# Fitting a helical minibinder to a phosphopantetheine-binding protein

A phenylalanine on one of the target's helices is the landmark of this site, a broad aromatic ring with leucines, small polar residues and charged side chains nearby. The target is a phosphopantetheine-binding protein from Xanthomonas sacchari, possibly just one domain of it, and the binder is a 70-residue miniprotein. Every structure and outcome here is computed, and none comes from a binding measurement.

Target sequence: PANAVEQALLEIWTALLKREDLAVSDNFFQKGGHSLLATRLASQIRRRFEVDFTLKSLFELPSIEEQACMIAITKEPGKQLATEQENTMEEFDV

Starting binder: HKLSAKKRARIIRIIERNLRNNKPIFREEIRKIKEAGGEDADEQVKEILKLHKKIRASLKAILKELKAAN

Modelled complex:
Amino acid sequence: PANAVEQALLEIWTALLKREDLAVSDNFFQKGGHSLLATRLASQIRRRFEVDFTLKSLFELPSIEEQACMIAITKEPGKQLATEQENTMEEFDV
Amino acid sequence: HKLSAKKRARIIRIIERNLRNNKPIFREEIRKIKEAGGEDADEQVKEILKLHKKIRASLKAILKELKAAN
Repeated sequence: PANAVEQALLEIWTALLKREDLAVSDNFFQKGGHSLLATRLASQIRRRFEVDFTLKSLFELPSIEEQACMIAITKEPGKQLATEQENTMEEFDV
Repeated sequence: HKLSAKKRARIIRIIERNLRNNKPIFREEIRKIKEAGGEDADEQVKEILKLHKKIRASLKAILKELKAAN
């Protein structure tokens, strides 16, 4: 992992997938991930980083590198993703 | 935000695979809850079934959206 966000994501992935052989370029769905675990991953990302992260985001950003990049951009002051009307905070947690 | 046609097709295939495989995944999760045998196992099973319905609905909605785009 190249940074603290990637390291935190690696820890979350390791716990969810129960694997210790993960690289930041690995695809979640090729390393044992599926929709239940993806939902849990999205929930943990939202809690850990206080960002809007959805199940759809997971399918679009299936690697730690991609997720970390998106998280970093979202947390920069003065930068926001453009999808305001689809940003509902009512997705369920598990 | 728009995705390349190749990436969109790949995501569609992944979602369709997940929809086909959801039932056995949730069945196994329910088995684990019952095997653990906690006194709240019935409530945990009920919550997993609700989650299964919500995940299937979400996957179908995403799939519809992706198939409607070019």

That phenylalanine is target F59. In the starting model, the binder's first helix meets it with I11, I14 and I15, then runs past target S35 toward H34, L36 and R40. The second helix lies along target L36, T39, L55 and K56. Each trial makes a pair of swaps in the current lead, the best design so far, so an outcome belongs to the pair.

## Trial 1: I48T/E65R

On the binder's second helix, I48 only grazes target R40, while E65 forms a salt bridge with target K56. With I48T/E65R, the predicted outcome for binding is a large decline. The model cannot place the variant with confidence. Reversing the charge opposite a lysine is the obvious suspect, though threonine could also weaken the helix.

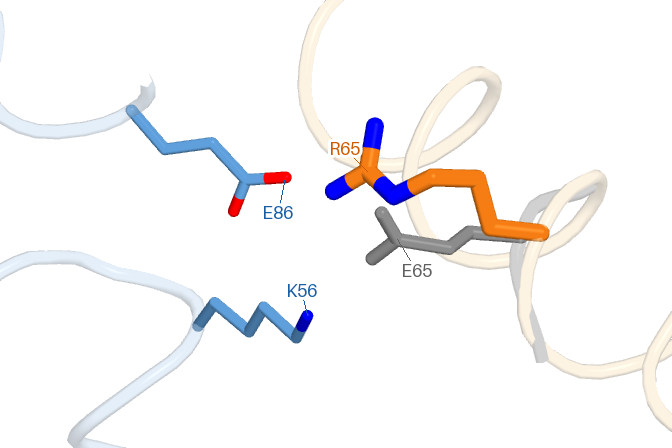
E65R near target K56 and E86, overlaid on the earlier pose, with the old side chain gray, the new one orange and target residues blue. Only one of the repeated predictions is pictured each time, with dashes for its possible hydrogen bonds; only those that persist from model to model count as bonds in the text.

## Trial 2: I14Y/N22L

In the first helix, I14 rests against target F29 and F59, and N22 hydrogen-bonds to target S35. The I14Y/N22L variant will presumably bind on par with the current lead, which stays.

Y14 keeps both aromatic neighbours and adds a hydrogen bond to target Q30. L22 has no polar group to offer and only brushes S35, but binder N18 gains a hydrogen bond to that serine and a contact with F59. Gains and losses may simply cancel.

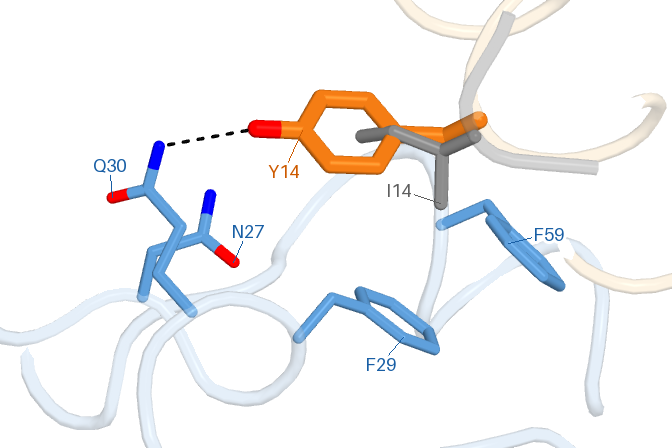
I14Y with target N27, F29, Q30 and F59.

## Trial 3: I15Y/K54V

Binder I15 leans on target F59, whereas K54, on the second helix, has no lasting target contact. For I15Y/K54V, the computed call is much worse. No reliable binding mode emerges. Tyrosine may be too bulky beside F59, and valine is a poorer helix former than lysine.

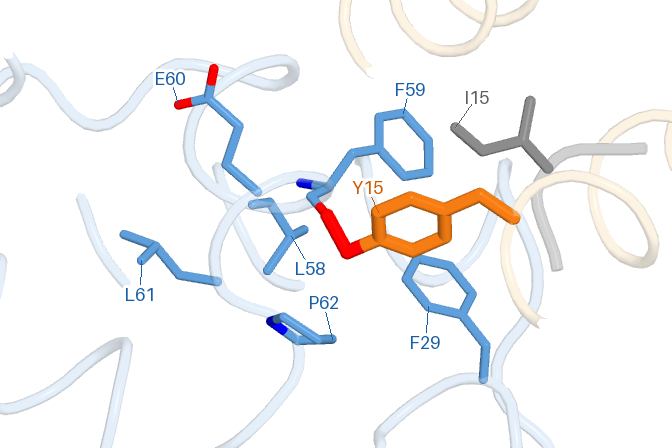
I15Y with target F29, L58, F59 and E60.

## Trial 4: I11M/L51N

Binder I11 lies against target F59 and E60, and L51 covers target L36 from the second helix. Making I11M/L51N brings a steep fall in predicted binding, and the pose becomes uncertain. Flexible methionine may fit less snugly than branched isoleucine, while asparagine offers a polar amide to a greasy leucine.

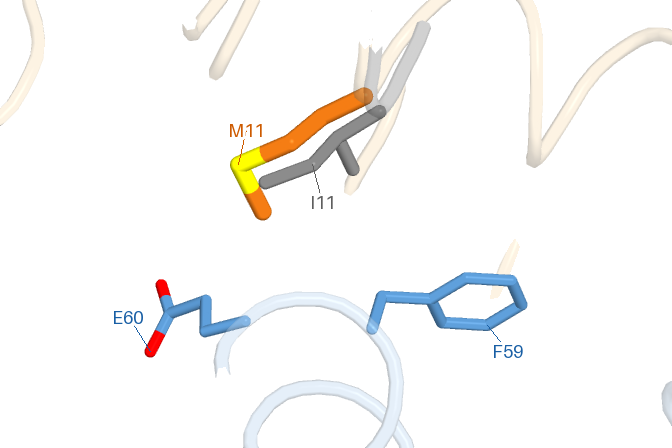
I11M beside target F59 and E60, overlaid on the earlier pose.

## Trial 5: L51R/I62V

Binder L51 again starts against target L36, and I62, further along the same helix, touches target K56. The L51R/I62V variant is expected to bind far more weakly than the current lead. Its placement is unresolved. Arginine brings charge to a nonpolar contact and valine shortens the reach toward K56, so either could be responsible.

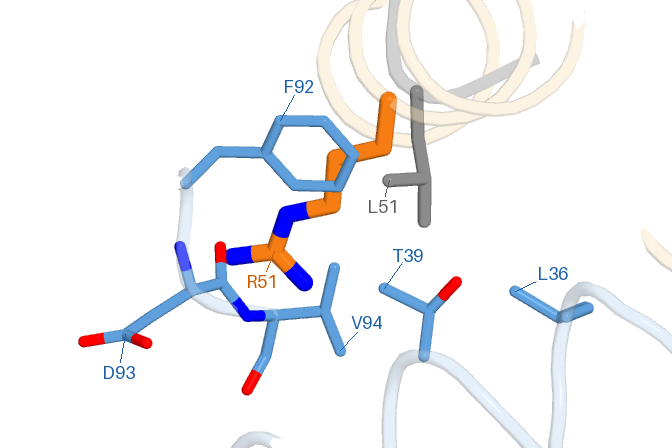
L51R near target L36 and T39, overlaid on the earlier pose.

## Trial 6: I14N/I15V

These neighbouring binder isoleucines both touch target F59, and I14 also touches target F29. The predicted call on I14N/I15V is better, and the variant becomes the current lead.

N14 still meets both rings, and V15 still meets F59. Elsewhere, binder K7 gains a salt bridge to target E66 and N18 comes into contact with F59. Trimming the side chains perhaps lets the first helix settle more favorably. Position 14 has now accepted tyrosine and asparagine, so it seems to be a forgiving spot.

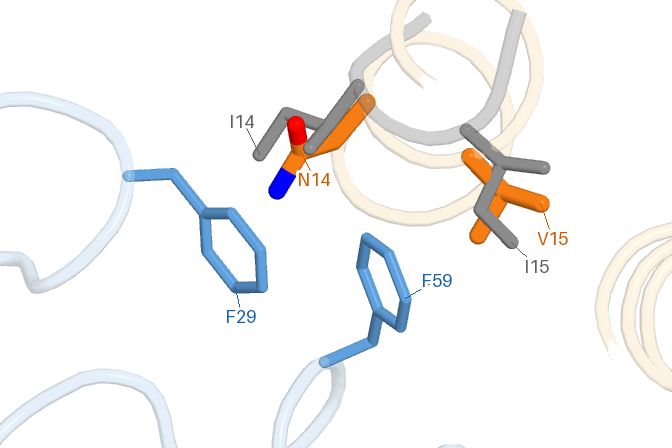
I14N and I15V against target F29 and F59.

## Trial 7: I25L/I62H

Binder I25 sits against target H34 and L36, and in the new lead I62 touches target L55 as well as K56. After I25L/I62H, the modelled outcome is a sharp decline, with no trustworthy pose. Leucine keeps the volume at 25 but moves the branch point. Histidine is the larger chemical change, putting a polar ring where an aliphatic group probably suits L55 and the lysine's carbon chain.

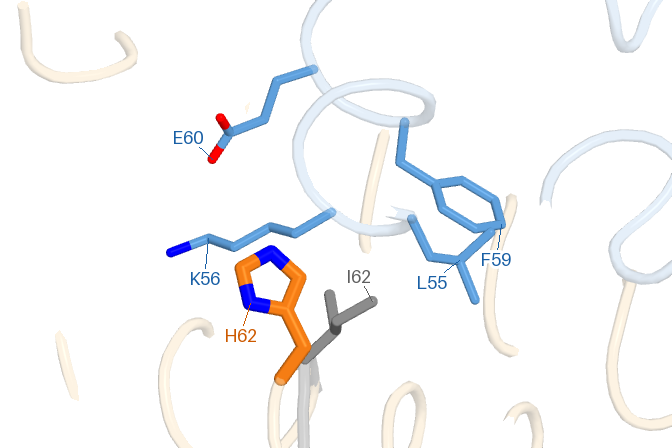
I62H with target L55, K56 and F59, overlaid on the earlier pose.

## Trial 8: N22M/L59Y

Binder N22 hydrogen-bonds to target S35, while binder L59 nestles among target S35, L55 and F59. The N22M/L59Y variant will presumably bind much more weakly than the current lead. The model finds no convincing arrangement. Since a nonpolar residue at 22 was tolerated in trial 2, I lean toward crowding by the tyrosine.

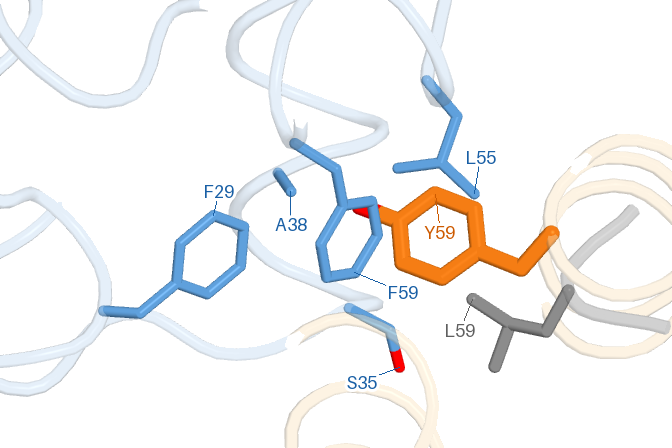
L59Y among target F29, S35, L55 and F59, overlaid on the earlier pose.

## Trial 9: K7R/I55S

Binder K7 hydrogen-bonds to the backbone of target E60 and pairs with target E66, and binder I55 spans target S35, L36 and T39. For K7R/I55S, the prediction is far worse. The complex is poorly defined. Serine would strip most of the nonpolar surface from a central contact, and arginine, though still positive, may not reproduce the lysine's geometry.

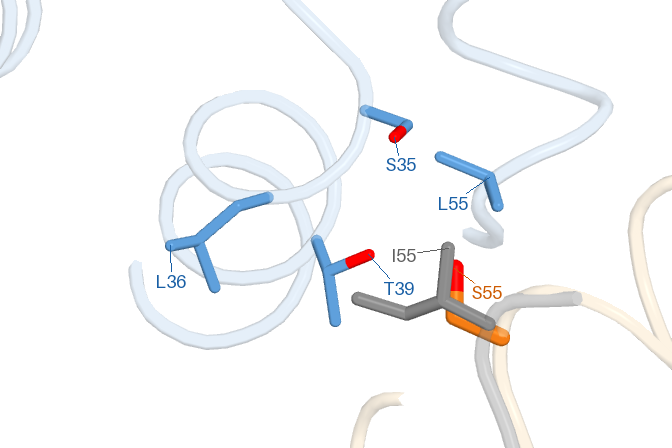
I55S facing target S35, L36, T39 and L55, overlaid on the earlier pose.

## Trial 10: N18S/L51H

Binder N18 touches target S35 and F59 and hydrogen-bonds to the S35 backbone, while L51 covers target L36. The binder takes N18S/L51H, and computed binding drops heavily. No dependable pose remains. Serine may be too short to reach the backbone, and histidine, like the earlier replacements at 51, is more polar than the leucine it displaces.

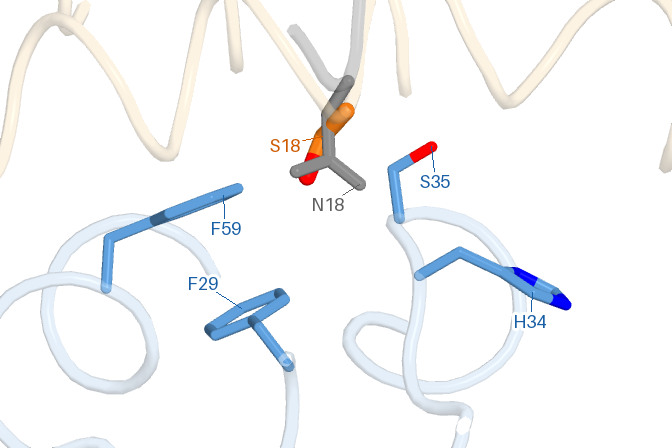
N18S near target F29, S35 and F59, overlaid on the earlier pose.

## Trial 11: E29M/E65Q

Binder E29 lies against target L36 and forms a salt bridge with target R40, and binder E65 pairs with target K56. Expect the E29M/E65Q variant to bind far less well than the current lead. Its docking is uncertain. Both swaps remove a negative charge facing a basic residue, which plausibly loosens the interface at opposite ends.

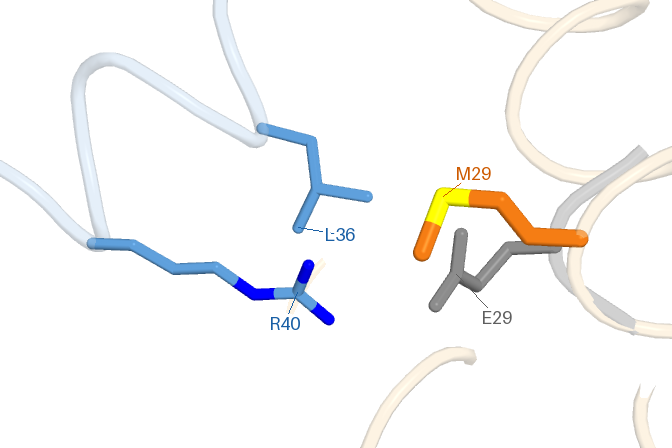
E29M beside target L36 and R40, overlaid on the earlier pose.

## Trial 12: K7R/S58V

Binder K7 engages the backbone of target E60 and the carboxylate of E66, while S58, on the second helix, just skims target L55. The computed call on K7R/S58V is much worse. The model cannot settle on a pose, and the contacts do not explain why. K7R has now appeared in two poor variants, but valine could equally crowd the space at 58.

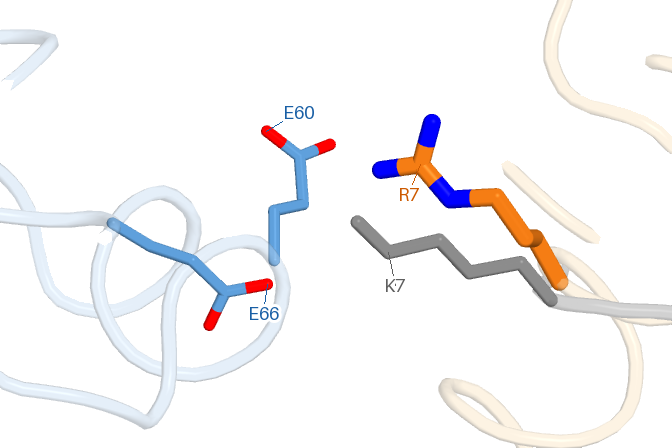
K7R with target E60 and E66, overlaid on the earlier pose.

## Trial 13: S58G/L59F

Binder S58 makes only slight contact with target L55, and its neighbour L59 touches target S35, L55 and F59. With S58G/L59F, the predicted result is a large loss of binding and an unreliable pose. Phenylalanine lacks tyrosine's hydroxyl, so ring bulk may be the shared problem at 59. Glycine could also destabilize the helix.

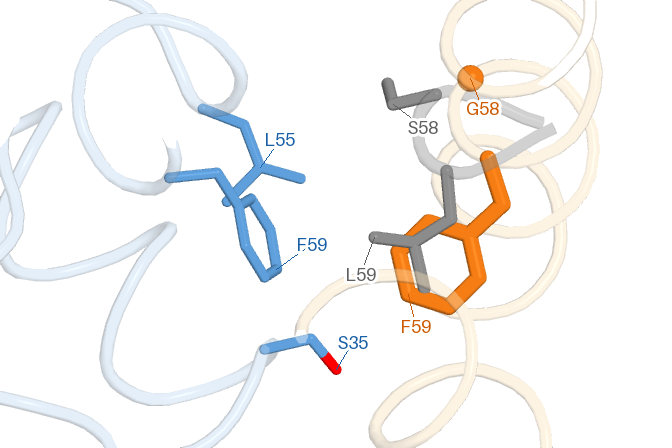
L59F and S58G near target S35, L55 and F59, overlaid on the earlier pose.

## Trial 14: V15E/I62V

Binder V15 touches target F59, and I62 rests against target L55 and K56. The V15E/I62V variant will presumably fall far short of the current lead in binding. It cannot be positioned reliably. A carboxylate against the phenyl ring would probably be costly to shield from water, although I62V was also present in the poor variant of trial 5.

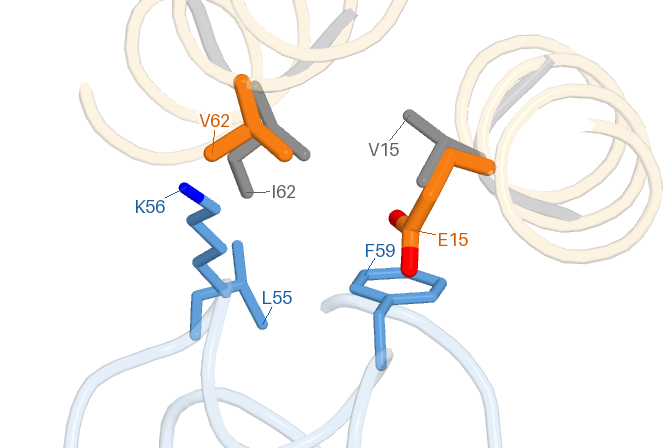
I62V and V15E with target L55, K56 and F59, overlaid on the earlier pose.

## Trial 15: L3F/L59N

Binder L3, in the loop before the first helix, grazes target E60, while binder L59 contacts target S35, L55 and F59. For L3F/L59N, the modelled call is far worse. No clear binding mode appears. The swap at 59 is the likelier cause, since it sets an amide against nonpolar side chains, whereas position 3 is peripheral.

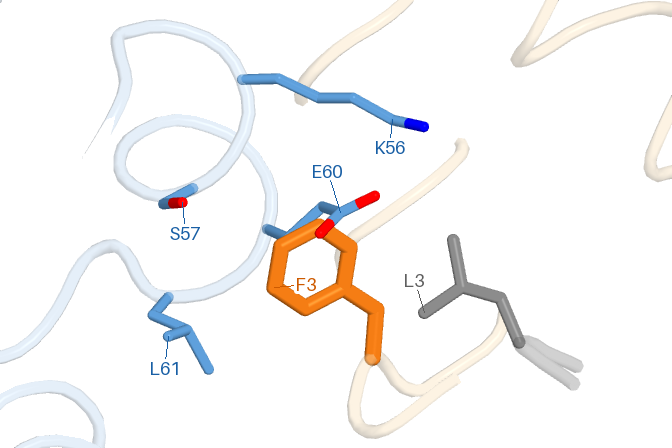
L3F near target K56, S57, E60 and L61, overlaid on the earlier pose.

## Trial 16: N18R/N22Q

Both binder asparagines hydrogen-bond to target S35, N18 through the serine's backbone, and N18 also touches target F59. Introducing N18R/N22Q leads to a severe predicted decline. The pose is again in doubt. Both replacements are longer and may overshoot the serine, and I suspect arginine more, because 22 has already tolerated a change.

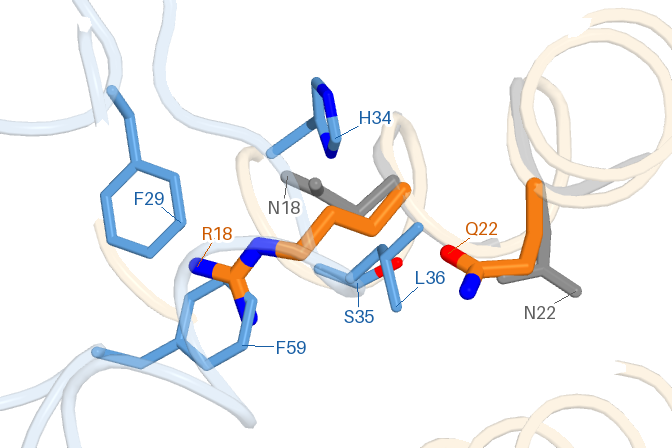
N18R and N22Q around target H34, S35 and F59, overlaid on the earlier pose.

## Trial 17: F26M/K50E

F26, on the binder's first helix, lies against target L36, while K50, on the second, makes no persistent target contact. The F26M/K50E variant is expected to bind more strongly than the current lead, and it takes over.

Neither new side chain touches the target consistently. Instead, binder H52 now meets target L36 and N18 reaches target F29, while binder L59 loses its contact with target S35. Removing the ring may let the helices shift, or the glutamate may ease the binder's excess positive charge. The contacts cannot tell us which swap matters.

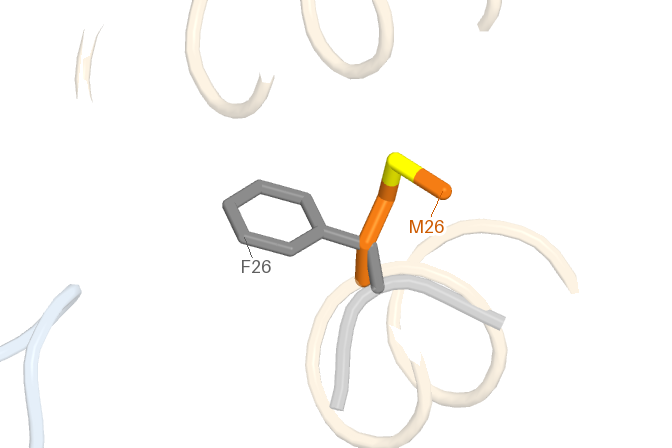
F26M, with the previous binder overlaid on the new pose and no target residue near enough to be drawn.

## Trial 18: I11L/K54Y

Binder I11 sits against target F59 and E60, and K54 has no regular partner on the target. The predicted call on I11L/K54Y is much worse.

L11 only brushes the residues that isoleucine held. Y54 gains a contact with target T39, and binder M26 replaces H52 against target L36. Isoleucine's branching close to the backbone may be what fits at 11, which would also agree with the methionine result, though the tyrosine could be shifting the binder.

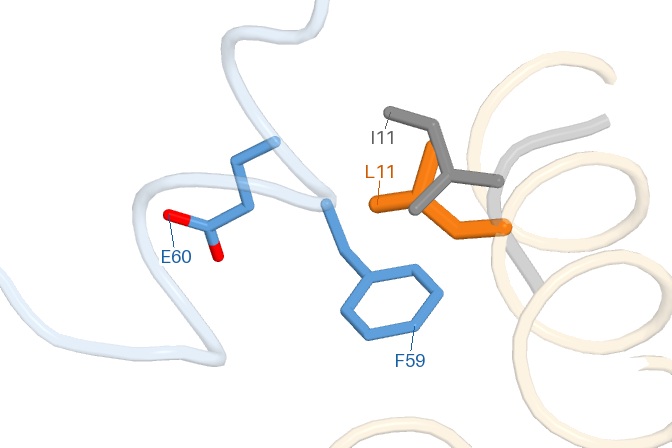
I11L beside target F59 and E60.

## Trial 19: N18Y/H52F

Binder N18 touches target F29, S35 and F59 and hydrogen-bonds to the S35 backbone, while binder H52 contacts target L36. With N18Y/H52F, computed binding declines steeply, and no pose is credible. Phenylalanine seems a reasonable partner for a leucine, so I suspect the tyrosine, which removes the amide and adds bulk in a close-fitting spot.

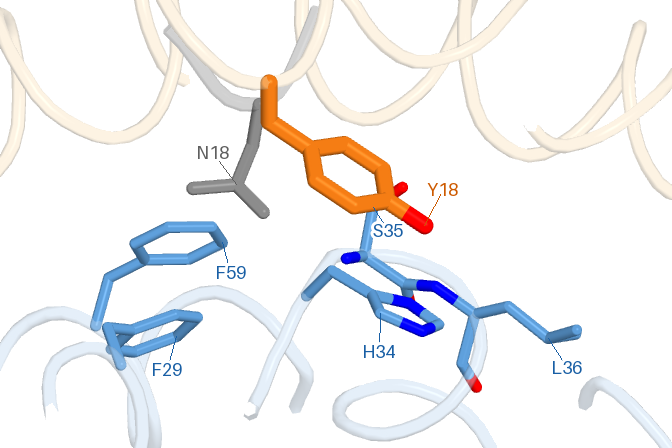
N18Y among target F29, H34, S35 and F59, overlaid on the earlier pose.

## The best design

The trial 17 variant is the overall best, carrying I14N/I15V/F26M/K50E. It is predicted to bind better than the start, and its modelled interface is confident.

Final binder: HKLSAKKRARIIRNVERNLRNNKPIMREEIRKIKEAGGEDADEQVKEILELHKKIRASLKAILKELKAAN

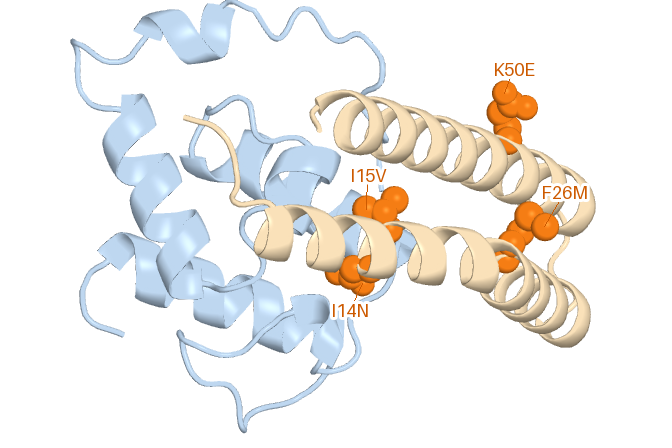
The final complex, with the target pale blue, the binder pale orange and side chains that differ from the start as orange spheres.

## What this target wants

The predictions favor compact aliphatic side chains around target F59: isoleucine at binder position 11, valine or isoleucine at 15, and leucine at 59. Binder I55 and I62 continue that surface across target L36, T39, L55 and K56, with I25 and H52 also covering L36. Because swaps came in pairs, each individual preference is an inference.

Among polar contacts, the models favor asparagine at binder position 18, which bonds to the backbone of target S35. Variants with shorter, longer or aromatic replacements all fare badly. Complementary charges are favored around the rim, with binder K7 facing target E66, binder E29 facing target R40, and binder E65 facing target K56.

Binder positions 14, 22 and 26 appear more adaptable. The predictions argue against aromatic rings at 15, 18 and 59, against polar replacements at 15, 51, 55, 59 and 62, and against removing the rim's charges. Even conservative swaps at the interface often come with large predicted losses, so side-chain shape seems to matter here as much as hydrophobicity.